# Minibinder design against a bacterial DUF5678 domain-containing protein

Target: MSKKELFEKNLVLTTEFSRYVLEHPEVAEQIPKDAVVVILPEYDQEIAGENLKVAEARREKNQPMILVRVKRLAPPRKSRLIRPIVEMVPA

Starting binder: DEEEEESEEDEENRRALEDFRRKMNDLVAQAKDEEIRRLLERFKDFYEPLVEKLSEMPPSVRDPTYSAFLQNFILVDDLFEFAEEDDDD

In silico complex, binder last:
């Protein structure tokens, strides 16, 4: 997995976790201000492993770490495309 | 509407939100790789309406959610530098 692909997939995870917290504010109460938050997708151990490595390298002594284990992502329920432009490239 | 009762926590969260917005704009401007820049712009497009909706919520929901969001962003910031290193070999 390329570094750019890892970055893209983590942006998706971060976005979806933020949406989840907005819908379930009790989760935010479990996260101390000083915590290292790391998202661990159980369905993609390469991403989970890299995220944990980055979090551990950044974590300071006595700093809490909050693990957000994700078993799966729900599929998108609707297209998120807004007014896409569809072009044909002739063969 | 009233600003007189903004607590120290409210001020810290508001400042942190402003810093987050500034940092996101900085990352987009700093991105050398076009693909990374596009990803950051898509992320900015996702987070801005979320943050705006969050600012309309009661402090008891808003403040912990700001904190959680900011902690998530720190990880993205670290990964940005990692992703950009491939271009600078």
């Amino acid at each position: 997995m390329s570094k750019k692909e890892l970055f893209e997939k983590n942006l998706v995870l971060t976005t979806e976790f933020s949406r989840y917290v907005l819908e379930h504010p009790e989760v935010a109460e479990q996260i101390p201000k000083d915590a290292v938050v790391v998202i661990l997708p159980e369905y993609d151990q390469e991403i989970a492993g890299e995220n944990l490595k980055v979090a551990e390298a950044r974590r300071e002594k006595n700093q809490p770490m909050i693990l957000v284990r994700v078993k799966r992502l729900a599929p998108p329920r609707k297209s998120r495309l807004i007014r896409p432009i569809v072009e044909m490239v002739p063969a | 509407d009233e600003e007189e009762e903004e607590s120290e926590e409210d001020e810290e969260n508001r400042r942190a939100l402003e810093d987050f917005r500034r940092k996101m704009n900085d990352l987009v401007a700093q991105a050398k790789d076009e693909e990374i820049r596009r990803l950051l712009e898509r992320f900015k497009d996702f987070y801005e309406p979320l943050v705006e909706k969050l600012s309309e919520m009661p402090p008891s929901v808003r403040d912990p959610t700001y904190s959680a969001f900011l902690q998530n962003f720190i990880l993205v910031d670290d990964l940005f530098e990692f992703a950009e290193e491939d271009d600078d070999d």

All structures and binding outcomes here are computed predictions, not measurements.

Design 1. L39I+L40F+A68I changes two helix 2 leucines, which rest on target E8 and F7 respectively, and a helix 3 alanine that grazes target I31. With these swaps, the binder is predicted to grip about as tightly as the starting design, which remains the running best. The binder shifts: I39 adds target F7 and I68 reaches target F17 and V37, but F40 only brushes target F7. Gains and losses may cancel.

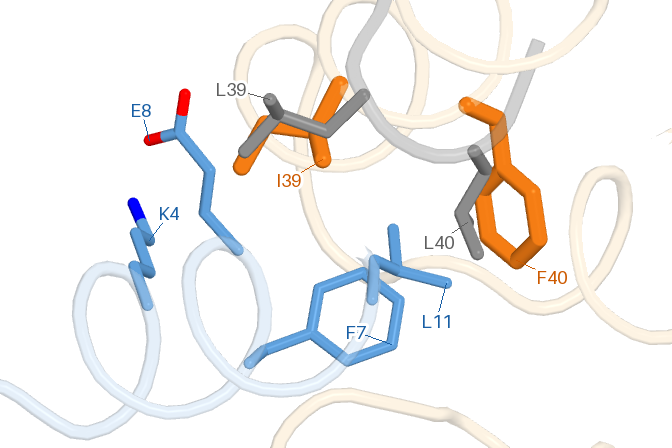
L39I and L40F near target K4, F7, E8 and L11, with old side chains gray, new ones orange and target residues blue. Here and below, any dashes link polar atoms that lie close in one sampled model; the text goes by what most predictions agree on, which may be fewer bonds.

Design 2. Q71S shortens a helix 3 glutamine that skims target A35 and V37. In silico, affinity is on par with the running best, and the swap is set aside. S71 hydrogen bonds to the backbone of target V37, but binder F80 loses target F7, possibly offsetting the gain.

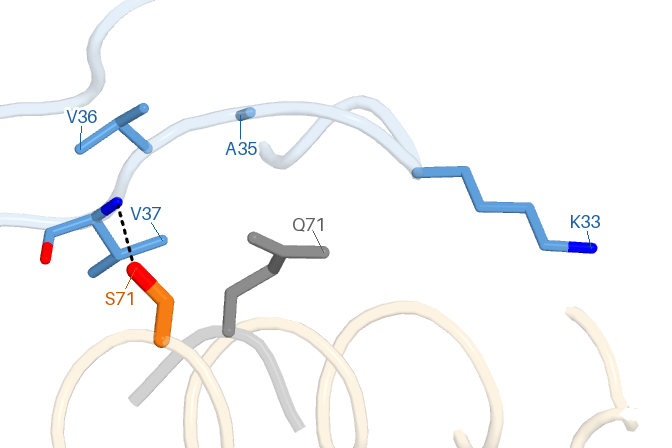
Q71S beside target A35, V36 and V37.

Design 3. E12R+D33V+S67T alters E12, which has no steady target contact, loop residue D33, which forms a salt bridge with target K4, and S67, which grazes target P32 and K33. Binding is expected to decrease, so the running best stands. No reliable bound arrangement emerges. Valine cannot keep the salt bridge, but any of the swaps could be responsible.

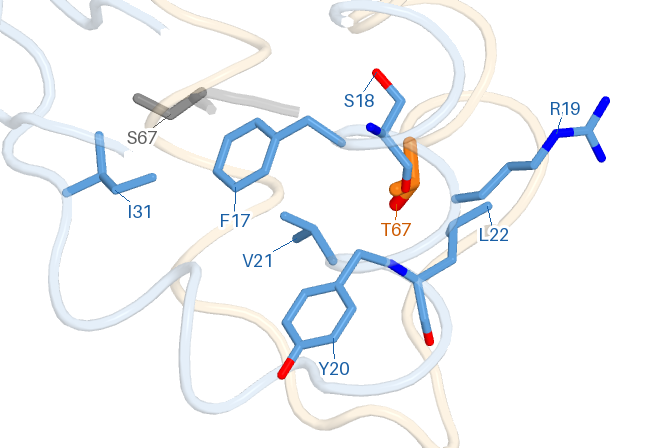
S67T, overlaid on the earlier design's pose, with target F17, S18, V21 and I31.

Design 4. N72D puts a charge on a helix 3 residue lying against target T14. The change is predicted to be neutral for binding and is not kept. D72 holds the same contact, probably because aspartate closely matches asparagine in shape.

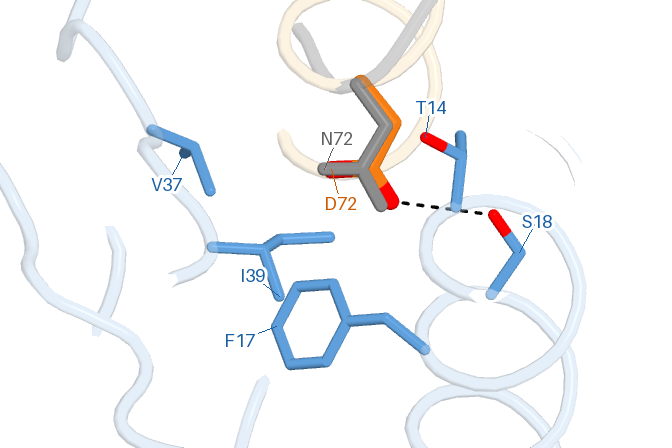
N72D among target T14, F17, S18, V37 and I39.

Design 5. A83G removes a methyl group that meets target K3 and F7 near the end of helix 3. Computationally, this binder compares unfavorably with the running best and is dropped. Its placement on the target is uncertain. Glycine probably both gives up the packing and loosens the helix.

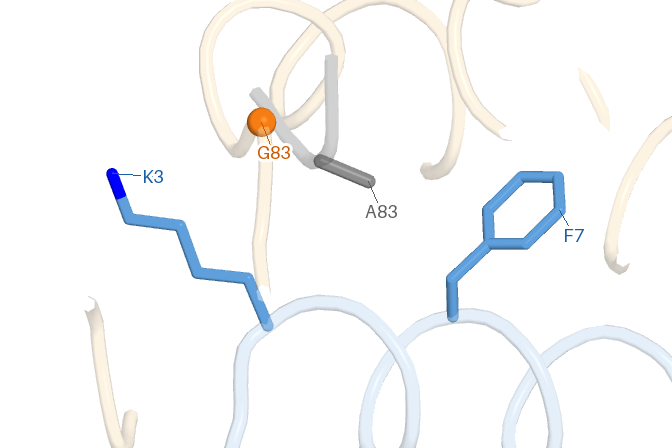
A83G, overlaid on the earlier design's pose, with target K3 and F7.

Design 6. E35N neutralizes a helix 2 glutamate in slight contact with target K4. The binder is predicted to grip more loosely, leaving the running best unchanged. It settles into no dependable position. So faint a contact explains little, though lost attraction to the lysine or asparagine's poorer fit in helices may contribute.

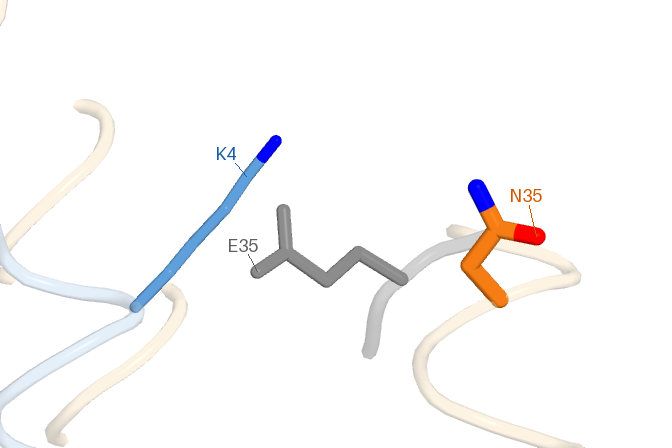
E35N, overlaid on the earlier design's pose, with target K4.

Design 7. F46E replaces a helix 2 aromatic ring that lies on target T15. In silico, affinity improves greatly, and this becomes the running best. E46 only grazes target T15, while binder A68, F69 and Q71 gain target A28, L22 and I31 respectively, and some other contacts lapse. Glutamate may suit this spot near target R19 better than a greasy ring, but no salt bridge appears, and the contacts do not explain the size of the gain.

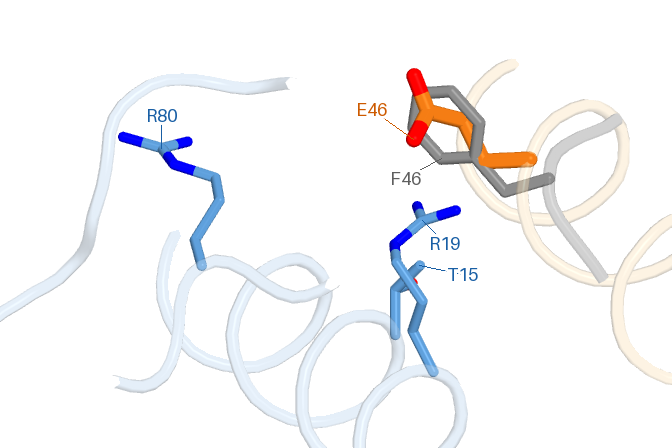
F46E with target T15, R19 and R80.

Design 8. I36L+L50P+M57I changes I36, which sits on target K4 and F7, L50, which sits on target R19 and L22, and loop residue M57, which brushes target L22. Binding is expected to fall sharply, and the swaps are discarded. The complex cannot be modelled with confidence. Proline probably disrupts helix 2, although its effect is not isolated.

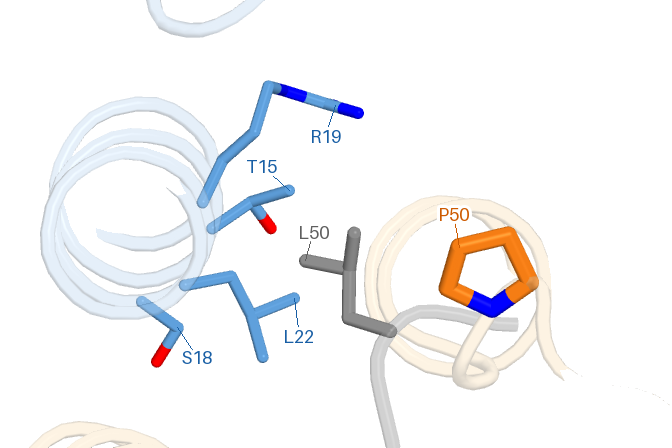
L50P, overlaid on the earlier design's pose, with target T15, S18, R19 and L22.

Design 9. L50I+L75Y+V76A again changes L50, on target R19 and L22, along with helix 3 residues L75, on target V38 and A55, and V76, on target L11 and T14. The change is predicted to hurt binding, so design 7 stays the running best. The binder moves, and I50 adds target S18. Y75 reaches target L6, F7, N10 and V54 and hydrogen bonds to target E50 and N51. However, A76 trades its old partners for target F7, and binder I36 and F43 lose target F7 and T14 respectively. The new contacts may not repay the disturbed hydrophobic packing.

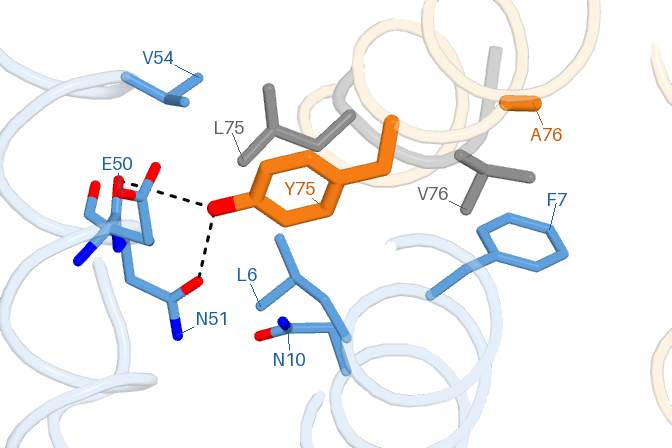
L75Y and V76A, with the old binder overlaid on the new pose, near target L6, F7, N10, E50, N51 and V54.

Design 10. F43L+V61F+A68E alters F43, which covers target L11 and T14, V61, which meets target P25, and A68, which meets target A28. Computationally, this binder compares very unfavorably with the running best and is dropped. L43 retains only target L11, and F61 stays on target P25. E68 hydrogen bonds to target S18 but lies among target F17, V21 and I31. Placing a charge in that hydrophobic patch is a plausible cost, as is losing the ring at 43.

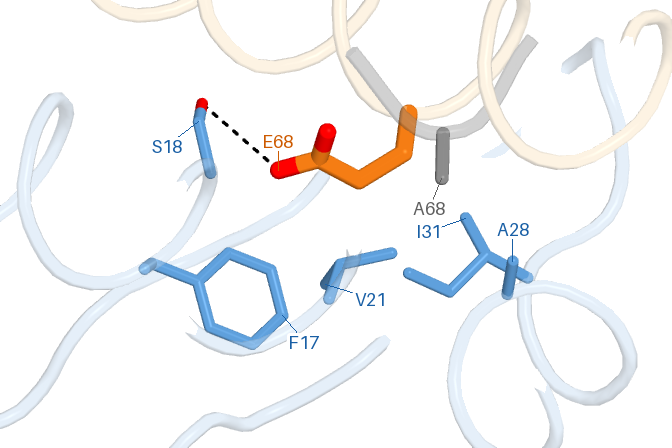
A68E among target F17, S18, V21, A28 and I31.

Design 11. D33Q+E35D+V61I changes D33, salt-bridged to target K4, E35, which grazes the same lysine, and V61, on target P25. The predicted grip is much looser, and the running best holds. Q33 leaves the target, D35 takes over the salt bridge and I61 keeps target P25. The binder also shifts, with I36 losing target F7 and F43 losing target T14, as in design 9. Relocating the salt bridge apparently does not compensate.

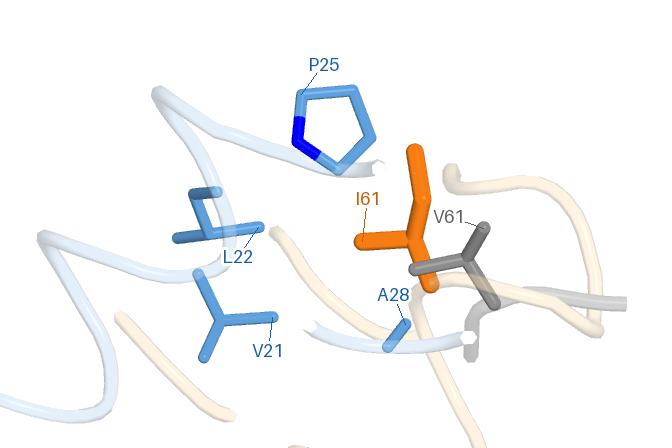
V61I, with the old binder overlaid on the new pose, near target V21, L22, P25 and A28.

Design 12. A68V+Q71G+L75Q edits helix 3, where A68 touches target A28, Q71 touches target I31, and L75 touches target V38 and A55. In silico, affinity matches the running best, and nothing is carried forward. V68 adds target F17 and I31, G71 has no steady contact, and Q75 merely skims target V37, V38, I39 and R58. Better hydrophobic packing at 68 may balance the losses.

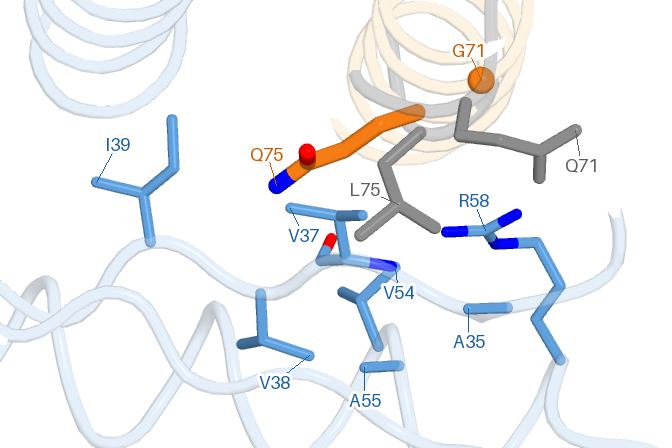
L75Q and Q71G with target A35, V37, V38, I39, A55 and R58.

Design 13. Y47M+M57R+Q71S changes Y47, which lies on target T14, T15 and S18 and hydrogen bonds to the last, M57, which brushes target L22, and Q71, on target I31. Binding is expected to increase greatly, making this the running best. M47 keeps target T15 and S18, and R57 hydrogen bonds to the backbone of target L22. S71 hydrogen bonds to the backbone of target A35, while its own backbone bonds to that of target V37. A small residue may let helix 3 approach this strand, but Q71S alone was neutral in design 2, so no single swap earns the credit.

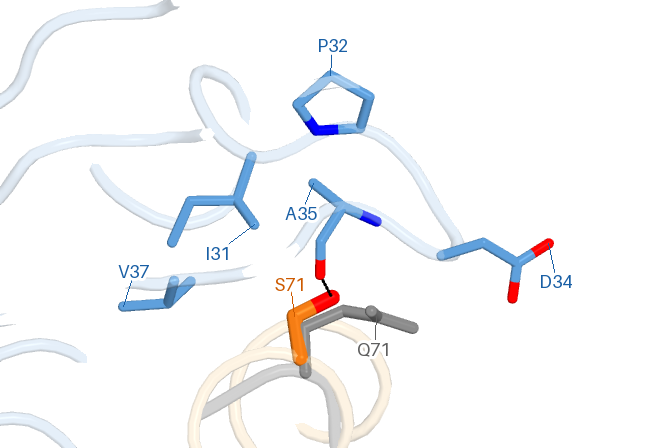
Q71S with target I31, P32, D34, A35 and V37.

Design 14. S67W+N72H+F73T alters S67, which grazes target K33, F73, which rests on target T14, and N72, which touches target T14 and F17 and hydrogen bonds to the T14 backbone and to S18. The change is predicted to hurt binding badly and is not kept. W67 lies on target K33, and H72 preserves the hydrogen bonds and adds target V37. However, T73 hardly reaches target T14, binder S71 loses its backbone bond to target V37, and binder I74 leaves target V36. The bulkier residues may push helix 3 off the strand.

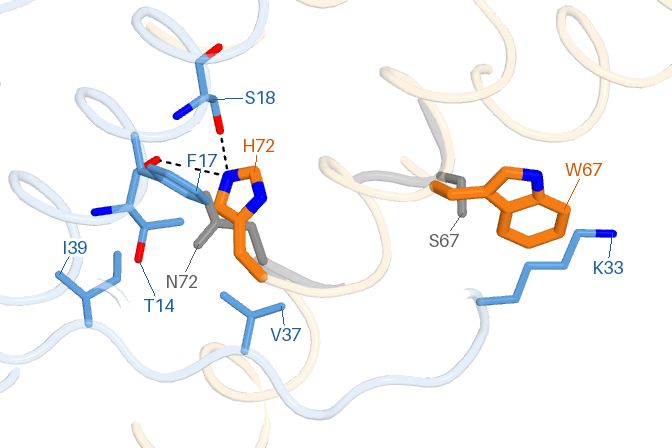
N72H and S67W with target T14, F17, S18, K33, V37 and I39.

Design 15. L50I+N72V+D78E changes L50, on target S18, R19 and L22, N72, hydrogen bonded to target T14 and S18, and D78, salt-bridged to target R58. Computationally, this binder compares favorably with the running best and replaces it. I50 keeps the same partners. V72 gives up the hydrogen bonds and nestles among target T14, F17, V37 and I39, while the longer E78 keeps the salt bridge and adds target V54. Valine plausibly suits that largely hydrophobic pocket, though the swaps are not separated.

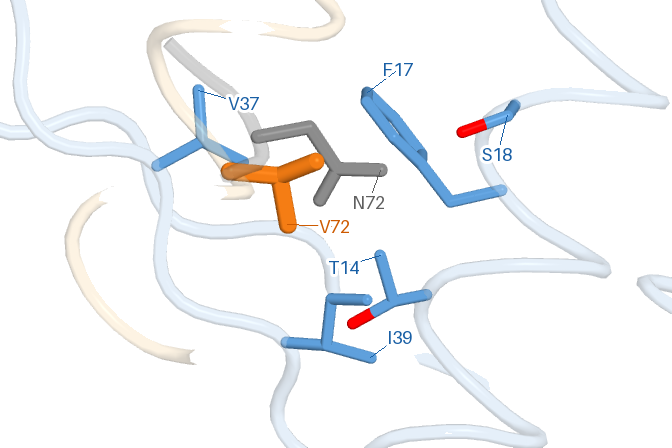
N72V among target T14, F17, S18, V37 and I39.

Design 16. I36A trims a helix 2 side chain that lies on target K4 and F7. The binder is predicted to grip far more loosely, and the swap is rejected. A36 only brushes target K4 and the binder shifts, with S71 losing its backbone bond to target V37 and V72 losing target F17. Isoleucine's bulk against target F7 probably helps position the whole interface.

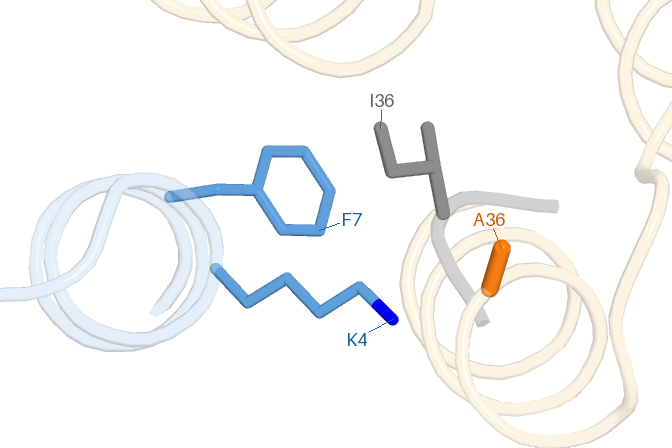
I36A beside target K4 and F7.

The best overall is design 15, which carries F46E+Y47M+L50I+M57R+Q71S+N72V+D78E. It has a confidently modelled interface and is predicted to bind far better than the start.

Final binder: DEEEEESEEDEENRRALEDFRRKMNDLVAQAKDEEIRRLLERFKDEMEPIVEKLSERPPSVRDPTYSAFLSVFILVDELFEFAEEDDDD

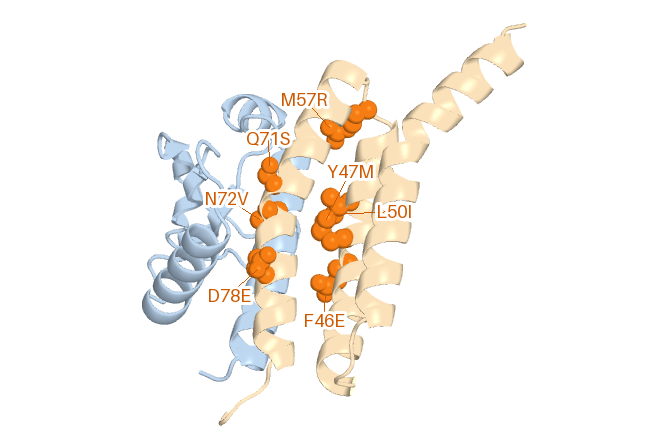
The final complex, with the target pale blue, the binder pale orange and side chains that differ from the start as orange spheres.

The predictions favor hydrophobic side chains along the target helix that holds F7, L11 and T14. Binder I36, L39, L40, F80 and A83 surround target F7, with single swaps supporting I36 and A83. Binder F43 and V76 cover target L11 and T14, and I50 and L54 meet target L22. Glutamate is strongly preferred to phenylalanine at binder 46. Acidic residues suit target K4 (binder D33 and E35), K3 (binder D87) and R58 (binder E78), while binder R42 pairs with target E8.

On evidence from combined swaps, the predictions also favor methionine at binder 47, arginine at 57 to reach the target backbone, serine at 71 beside the target strand, and a compact hydrophobic residue at 72. They disfavor shrinking binder I36 or A83 and replacing E35 with asparagine. Less certainly, they disfavor proline in helix 2, a charge at 68, and bulk that displaces helix 3 from target V36 and V37.